The starting design is a 125-residue nanobody (VHH) that finds no reliably predicted position on its target, an ATP-binding protein from Micrococcaceae (possibly a single domain of it). All structures and binding outcomes described here are computed, not measured.

Target sequence: MKSDARCRIEVVVSDGRELNGLLDKAVDTLLATALERKKNGILVTRHDGSRYTVELSDEVPYGLTHERSI

Starting design: QLQLQESGPGLVKPSETLSLTCTVSGGSITSTDYLFGWIRQPPGKGLEWIGHIYNGAIIFYNPSLENRVTISVDTSKNQFSLKLSSVTAADTAVYYCARAPYFYTDFLPDYVDYRGQGTLVTVSS

Backbone model:
Amino acid sequence: MKSDARCRIEVVVSDGRELNGLLDKAVDTLLATALERKKNGILVTRHDGSRYTVELSDEVPYGLTHERSI
Amino acid sequence: QLQLQESGPGLVKPSETLSLTCTVSGGSITSTDYLFGWIRQPPGKGLEWIGHIYNGAIIFYNPSLENRVTISVDTSKNQFSLKLSSVTAADTAVYYCARAPYFYTDFLPDYVDYRGQGTLVTVSS
């Protein structure tokens, strides 16, 4: 599935104390689309110590949120 | 007084990476009241949204460009940047950095309240 801007969000954090709040906001932003489409779950990917992506993904069943590190 | 200023090379070769920086003065790119972003206008065409930032850390991309675009933020310098890889002649445009009020996560060109002067980037062999 090709994502659009409402399906994939990047979070870049310099202060780890802000991370959980920013990730929560990114997930919340996608929840409306996930509930509307009823096709995909949410995948949170850690790319390095400061950069994360939050996206709707075919790898995650609808209704679930999965986290991974690369 | 809020100002946005684009900087970067105006000429880029095909297949290379276009790179621009927006310097914001008179306001903070971490303000939760605003979105900051990149838009462009190809010759003879309308404005196209490229991507934008909320809270200096949450970054949204136009899906038509997402595989080639990276937006970065440097909060200590109050700057954000655009990199667009693998450019072609279709990427020739005037590029603007801009601010819009936060209304959901959408960056709507009609709601832009401050915009830089714009910088022409030409992709030419």
């Amino acid at each position: 599935m090709k994502s659009d801007a409402r399906c994939r969000i990047e979070v870049v954090v310099s202060d780890g104390r802000e991370l959980n709040g920013l990730l929560d906001k990114a997930v919340d932003t996608l929840l409306a689309t996930a509930l509307e489409r009823k096709k995909n779950g949410i995948l949170v990917t850690r790319h390095d110590g400061s950069r994360y992506t939050v996206e709707l993904s075919d790898e995650v069943p609808y209704g679930l949120t999965h986290e991974r590190s690369i | 007084q809020l100002q946005l200023q684009e900087s970067g090379p105006g000429l880029v070769k095909p297949s290379e990476t276009l790179s621009l920086t927006c310097t914001v003065s008179g306001g903070s790119i971490t303000s939760t009241d605003y979105l900051f972003g990149w838009i462009r206008q190809p010759p003879g065409k309308g404005l196209e949204w490229i991507g934008h930032i909320y809270n200096g850390a949450i970054i949204f991309y136009n899906p038509s460009l997402e595989n080639r675009v990276t937006i970065s933020v440097d909060t200590s310098k109050n700057q954000f940047s655009l990199k667009l890889s693998s450019v072609t002649a279709a990427d020739t445009a005037v590029y603007y950095c801009a601010r819009a009020p936060y209304f959901y996560t959408d960056f709507l060109p009609d709601y832009v309240d401050y915009r830089g002067q714009g910088t022409l980037v030409t992709v030419s062999s």

Residues are numbered sequentially along each chain, not by an antibody scheme. Every replacement is in the binder, and each variant is built from and compared with the parent, the best design so far.

## Variant 1: Y61Q and Y102W

Tyr61 in the binding loop CDR2 becomes glutamine, and Tyr102 in CDR3 becomes tryptophan. Neither tyrosine has assignable contacts. Introducing the pair decreases predicted affinity, so the starting design remains the parent. The variant also lacks a dependable pose, leaving the decline unexplained.

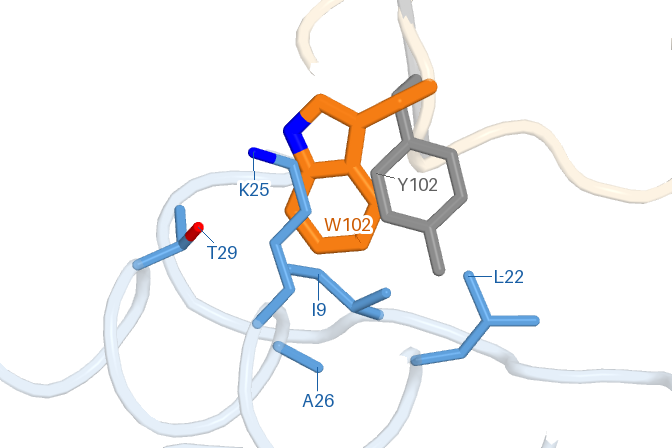
Y102W, with the old binder laid onto the new pose, showing the old side chain in gray, the new in orange and target Ile9, Leu22, Lys25, Ala26 and Thr29 in blue. Here and below, any dashes link polar atoms that lie close in one sampled model; a bond that most other predictions lack is treated as absent in the text.

## Variant 2: Y54L and I58T

Two CDR2 residues with no defined partners change, Tyr54 to leucine and Ile58 to threonine. In this variant, the modelled interaction is weakened, and neither replacement is kept. The binder's placement is still too uncertain to suggest why.

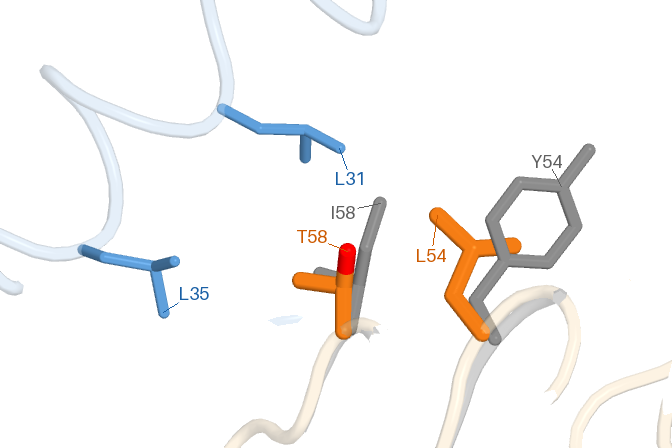
Y54L and I58T with target Leu31 and Leu35, the old binder laid onto the new pose.

## Variant 3: I58L

Ile58, still without defined contacts, becomes its isomer leucine. With I58L, predicted binding comes out far stronger, and this variant becomes the parent.

The binder now adopts a definite pose, with Leu58 nestled against Ile9 and Val11 on a target strand and Leu22, Lys25 and Ala26 on a target helix. Isoleucine branches at the beta carbon, next to the backbone, whereas leucine branches one carbon farther out. Since both are similarly hydrophobic, shape probably explains the better fit between strand and helix.

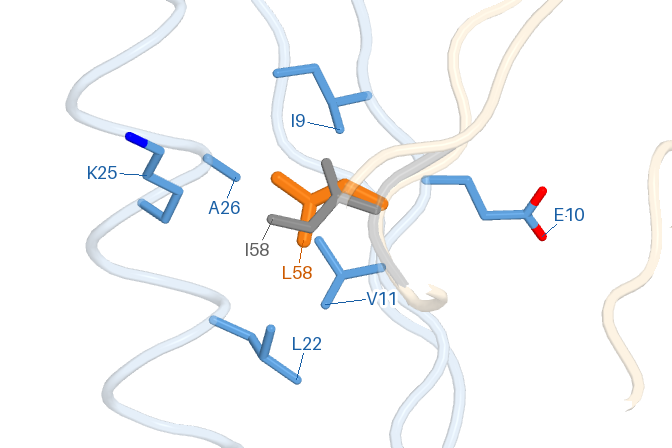
I58L with target Ile9, Glu10, Val11, Leu22, Lys25 and Ala26.

## Variant 4: N55V

Asn55 in CDR2, which only grazes target Leu22, becomes valine. For this variant, we would expect stronger binding than the parent's, and N55V is carried forward.

Val55 rests against target Lys25, while binder Tyr102 loses a hydrogen bond to that lysine. Lysine's long hydrocarbon stem can accommodate a nonpolar neighbour, which may outweigh the lost bond.

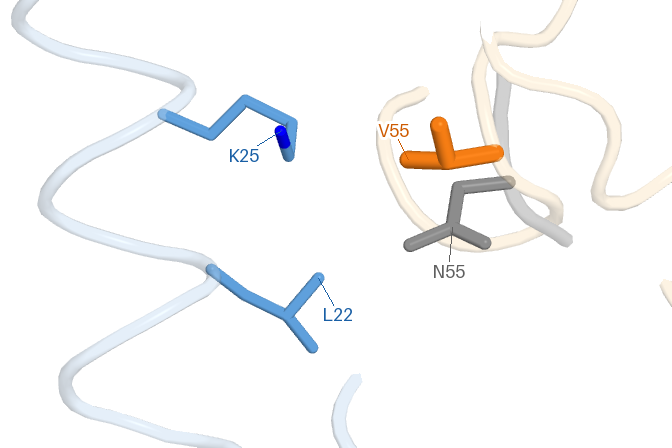
N55V with target Leu22 and Lys25.

## Variant 5: Y104G

Tyr104 in CDR3, in faint contact with target Arg6, becomes glycine. The computed comparison puts Y104G about level with the parent, which is retained.

Gly104 has no lasting contact, and binder Val55 no longer lies against target Lys25. Neither the ring nor that packing appears essential in this setting.

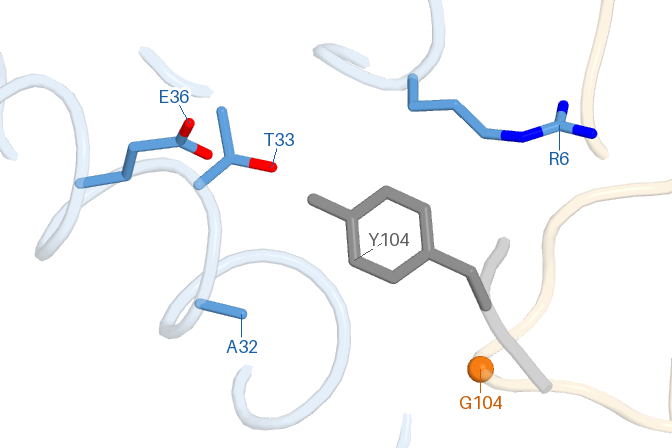
Y104G with target Arg6, Ala32, Thr33 and Glu36.

## Variant 6: F60M and T105G

Phe60 in CDR2, which lies against target Ile9 and Thr29, becomes methionine. Thr105 in CDR3, which brushes target Arg6, becomes glycine. Judged against the parent, the pair confers improved predicted binding, and both are carried forward.

Met60 keeps only the Ile9 contact, and Gly105 lightly touches Thr29. Elsewhere, binder Pro63 meets target Ala5, binder Glu66 forms a salt bridge with target Arg8, and binder Tyr104 settles against target Ala32. Added flexibility may let the binder seat itself more fully, but neither replacement can be credited alone.

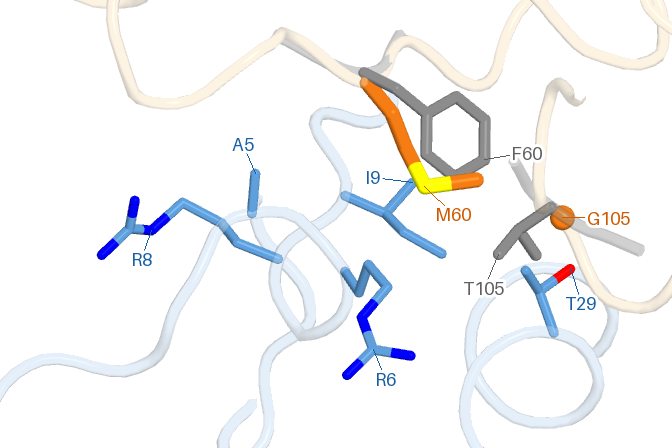
F60M and T105G with target Ala5, Arg6, Arg8, Ile9 and Thr29.

## Variant 7: L58V

Leu58, surrounded by target Ile9, Val11, Leu22, Lys25 and Ala26, becomes valine. Introducing L58V greatly decreases predicted affinity, and the parent stands.

No reliable pose remains. Valine is shorter than leucine and beta-branched like the original isoleucine, so it probably cannot fill the same space.

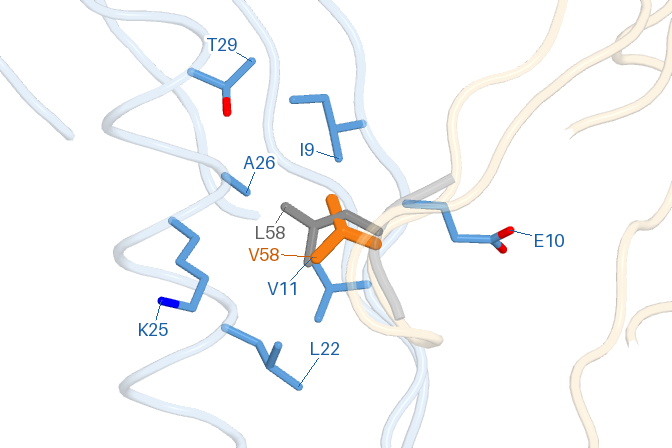
L58V with target residues including Ile9, Val11, Leu22, Lys25 and Ala26.

## Variant 8: A57Y

Ala57 in CDR2 becomes tyrosine. The alanine touches target Leu22, and its backbone hydrogen-bonds to that of target Val12. In the A57Y variant, the modelled interaction is greatly weakened, so alanine stays.

The binder can no longer be placed with confidence. Backbone pairing draws two chains close together, probably leaving too little room here for an aromatic ring.

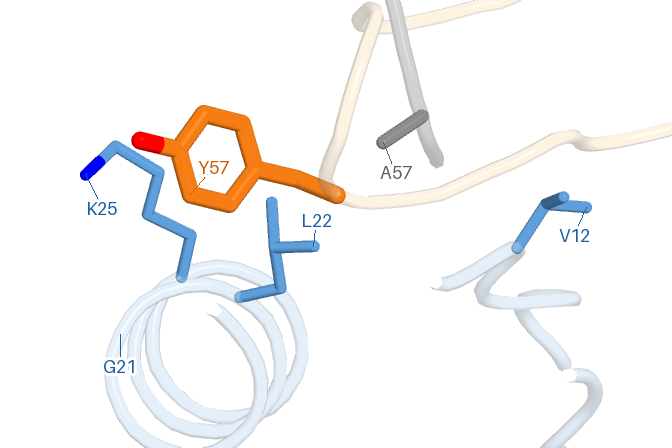
A57Y with target Val12, Gly21, Leu22 and Lys25, the variant laid onto the parent's pose.

## Variant 9: A57K and I59V

Ala57 becomes lysine and Ile59 becomes valine. In the parent, their backbones pair with target Val12 and Glu10 respectively, aligning CDR2 along the target strand. With these replacements, predicted binding comes out far weaker, and both are dropped.

The variant has no settled pose. Crowding by the long lysine would agree with the tyrosine result, although I59V may also contribute.

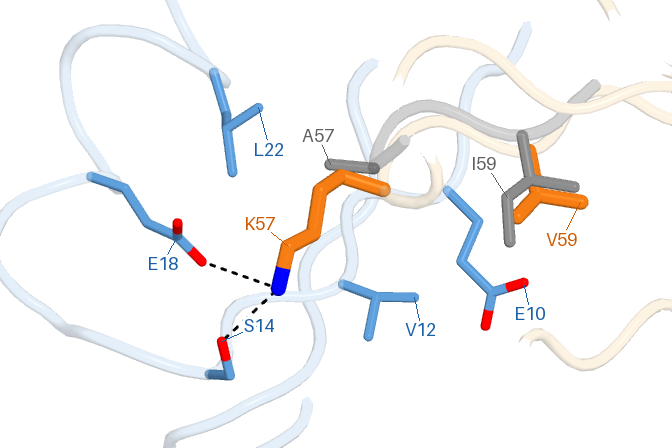
A57K and I59V with target Glu10, Val12, Ser14, Glu18 and Leu22.

## Variant 10: V55E and M60Q

Val55, against target Lys25, becomes glutamate, and Met60, against target Ile9, becomes glutamine. For this variant, we would expect far weaker binding, so the parent is unchanged.

Both contacts persist, and Glu55 adds a salt bridge to Lys25, but binder Tyr102 loses the hydrogen bond it makes to target Thr29 in the parent. Polar groups pay a price for shedding water at an interface, which a salt bridge may not repay. Either replacement could be responsible.

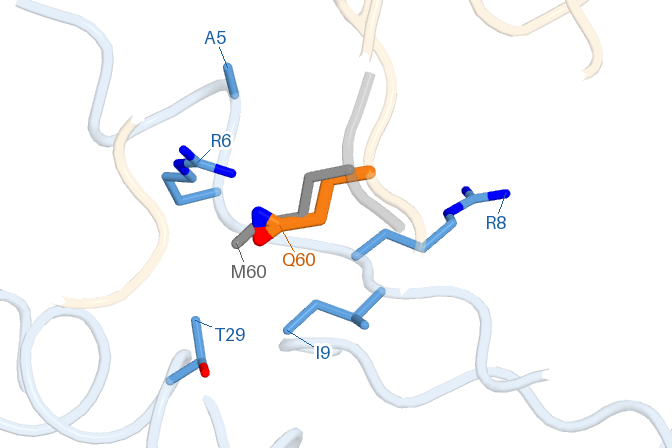
M60Q with target Ala5, Arg6, Arg8, Ile9 and Thr29.

## Variant 11: A57G and L58I

Ala57, beside target Val12 and Leu22, becomes glycine, while Leu58, between strand and helix, reverts to isoleucine. Judged against the parent, the pair confers greatly diminished predicted binding and is not kept.

Gly57 retains the backbone bond to Val12 but loses Leu22. Ile58 reaches only Leu22 and Lys25, giving up Ile9, Val11 and Ala26. The CDR3 contacts with target Thr29 and Ala32 also disappear. Isoleucine's poorer fit is consistent with variant 3, though removing the alanine methyl group may add to the loss.

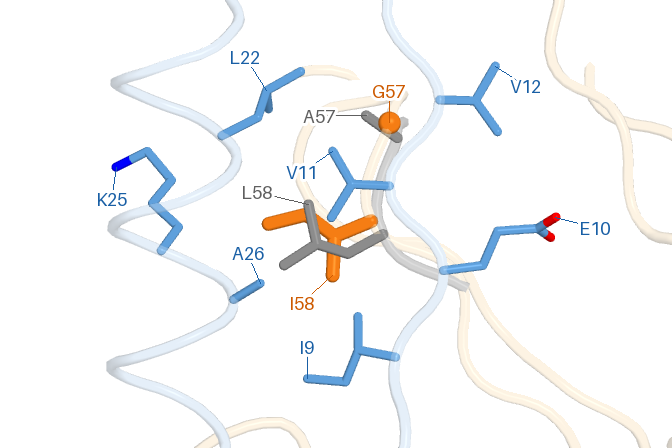
A57G and L58I with target residues including Ile9, Val11, Val12, Leu22, Lys25 and Ala26.

## Variant 12: A57L

Ala57, bonded to target Val12 and touching Leu22, now becomes leucine. Introducing A57L sharply decreases computed affinity, and the parent is retained.

Again no dependable pose emerges. Leucine should suit a hydrophobic neighbour such as Leu22, so the likelier obstacle is its size.

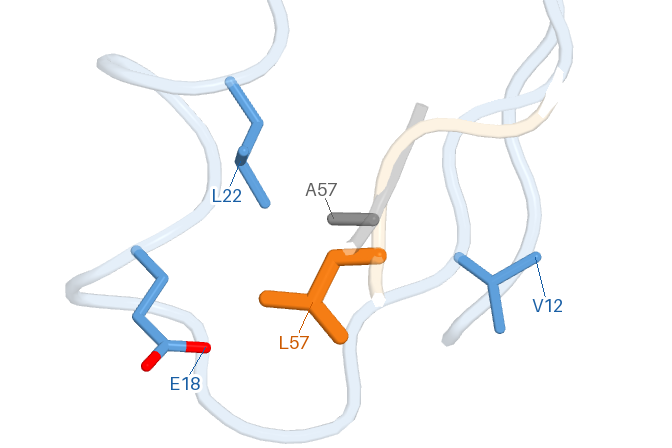
A57L with target Val12, Glu18 and Leu22.

## Variant 13: L58T and D106S

Leu58, bridging the target strand and helix, becomes threonine. Asp106 in CDR3, which skims target Arg6, becomes serine. In this variant, the predicted interaction is greatly weakened, and neither replacement is adopted.

The binder's position becomes uncertain. Threonine resembles valine in shape and adds a polar hydroxyl, making it the likelier cause, but the effect of D106S is not separated.

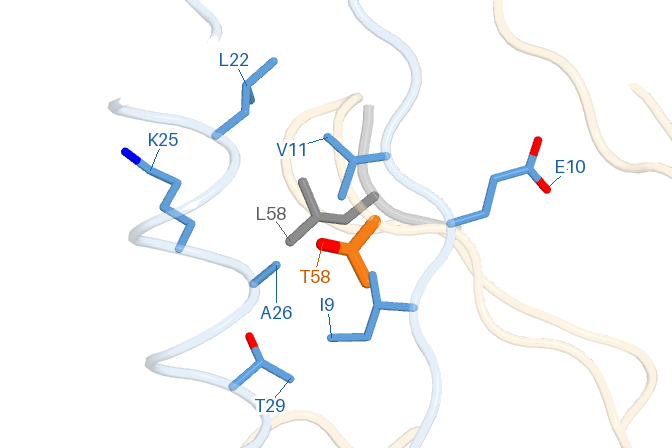
L58T with target residues including Ile9, Val11, Leu22, Lys25 and Ala26, the variant laid onto the parent's pose.

## Variant 14: Y102L

Tyr102, hydrogen-bonded to target Thr29, becomes leucine. With Y102L, modelled binding comes out weaker than for the parent, so tyrosine stays.

Leu102 makes no persistent contact, and binder Tyr104 leaves target Ala32. A purely nonpolar side chain may suit this position poorly, though the lost contacts need not be the cause.

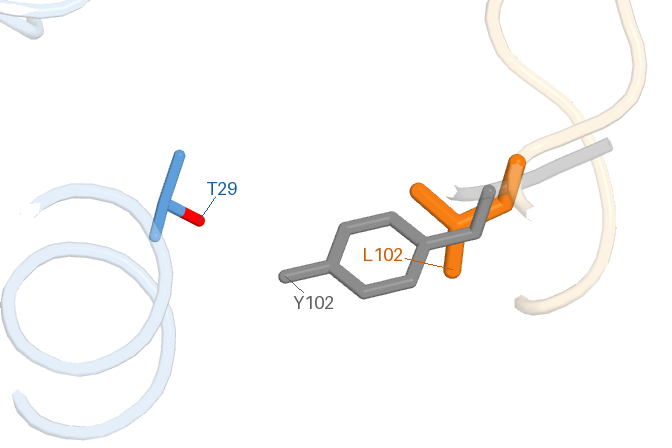
Y102L with target Thr29.

## Variant 15: Y54F and Y61W

Tyr54, marginally in contact with target Thr29, becomes phenylalanine. Tyr61, which grazes target Ala5 and Glu10, becomes tryptophan. For this variant, we would expect weaker binding than the parent's, and it is set aside.

Phe54 just reaches target Lys25, while Trp61 lies more firmly against Glu10. These contacts do not explain the decline, but they show that added packing need not improve a design.

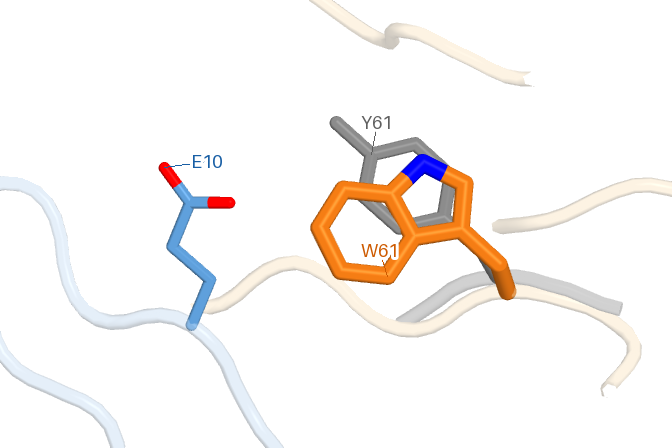
Y61W with target Glu10.

## Variant 16: Y102N

Tyr102, the hydrogen-bond partner of target Thr29, becomes asparagine. The computed comparison rates Y102N roughly equivalent to the parent, which is kept.

Asn102 has no steady partner, and binder Tyr104 again leaves target Ala32. Y102L loses the same contacts yet fares worse, so those losses cannot explain the difference. A side chain with a polar group may simply be better tolerated here.

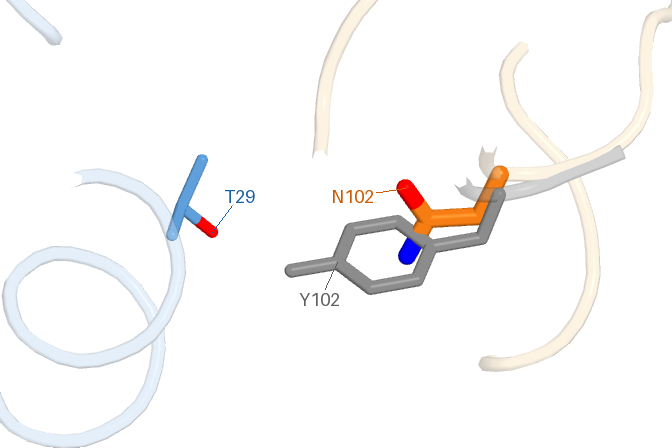
Y102N with target Thr29.

## The final design

Variant 6 is the best overall. It carries N55V, I58L, F60M and T105G, has a confidently modelled interface, and is predicted to bind far better than the starting design.

Final sequence: QLQLQESGPGLVKPSETLSLTCTVSGGSITSTDYLFGWIRQPPGKGLEWIGHIYVGALIMYNPSLENRVTISVDTSKNQFSLKLSSVTAADTAVYYCARAPYFYGDFLPDYVDYRGQGTLVTVSS

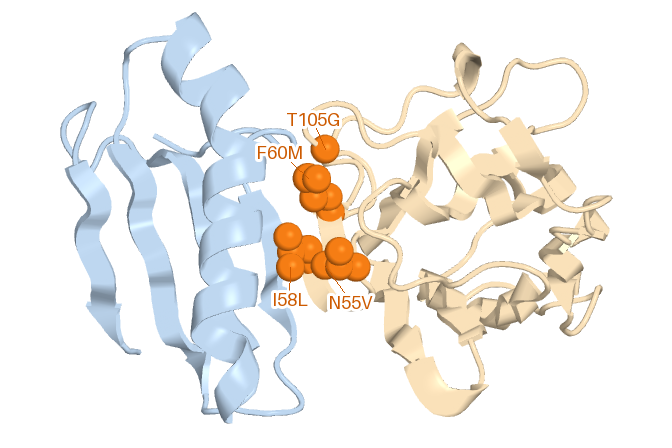
The whole final complex, with the target pale blue, the binder pale orange and the side chains that differ from the start as orange spheres.

## What this target wants from a binder

The predictions favor a CDR2 whose backbone at positions 57 and 59 pairs with target Val12 and Glu10, with leucine at 58 reaching between strand and helix. They favor a small alanine at 57 and nonpolar side chains on either flank: Val55 against target Lys25, and Met60, introduced together with Gly105, against target Ile9.

Around this core, binder Pro63 meets target Ala5 and binder Glu66 pairs with target Arg8, although neither position is varied. The CDR3 contacts with target Thr29 and Ala32 appear more dispensable, and position 102 accepts tyrosine or asparagine better than leucine.

The predictions argue most strongly against larger residues at 57, beta-branched residues at 58, and the polar combination of Glu55 and Gln60, even with its extra salt bridge.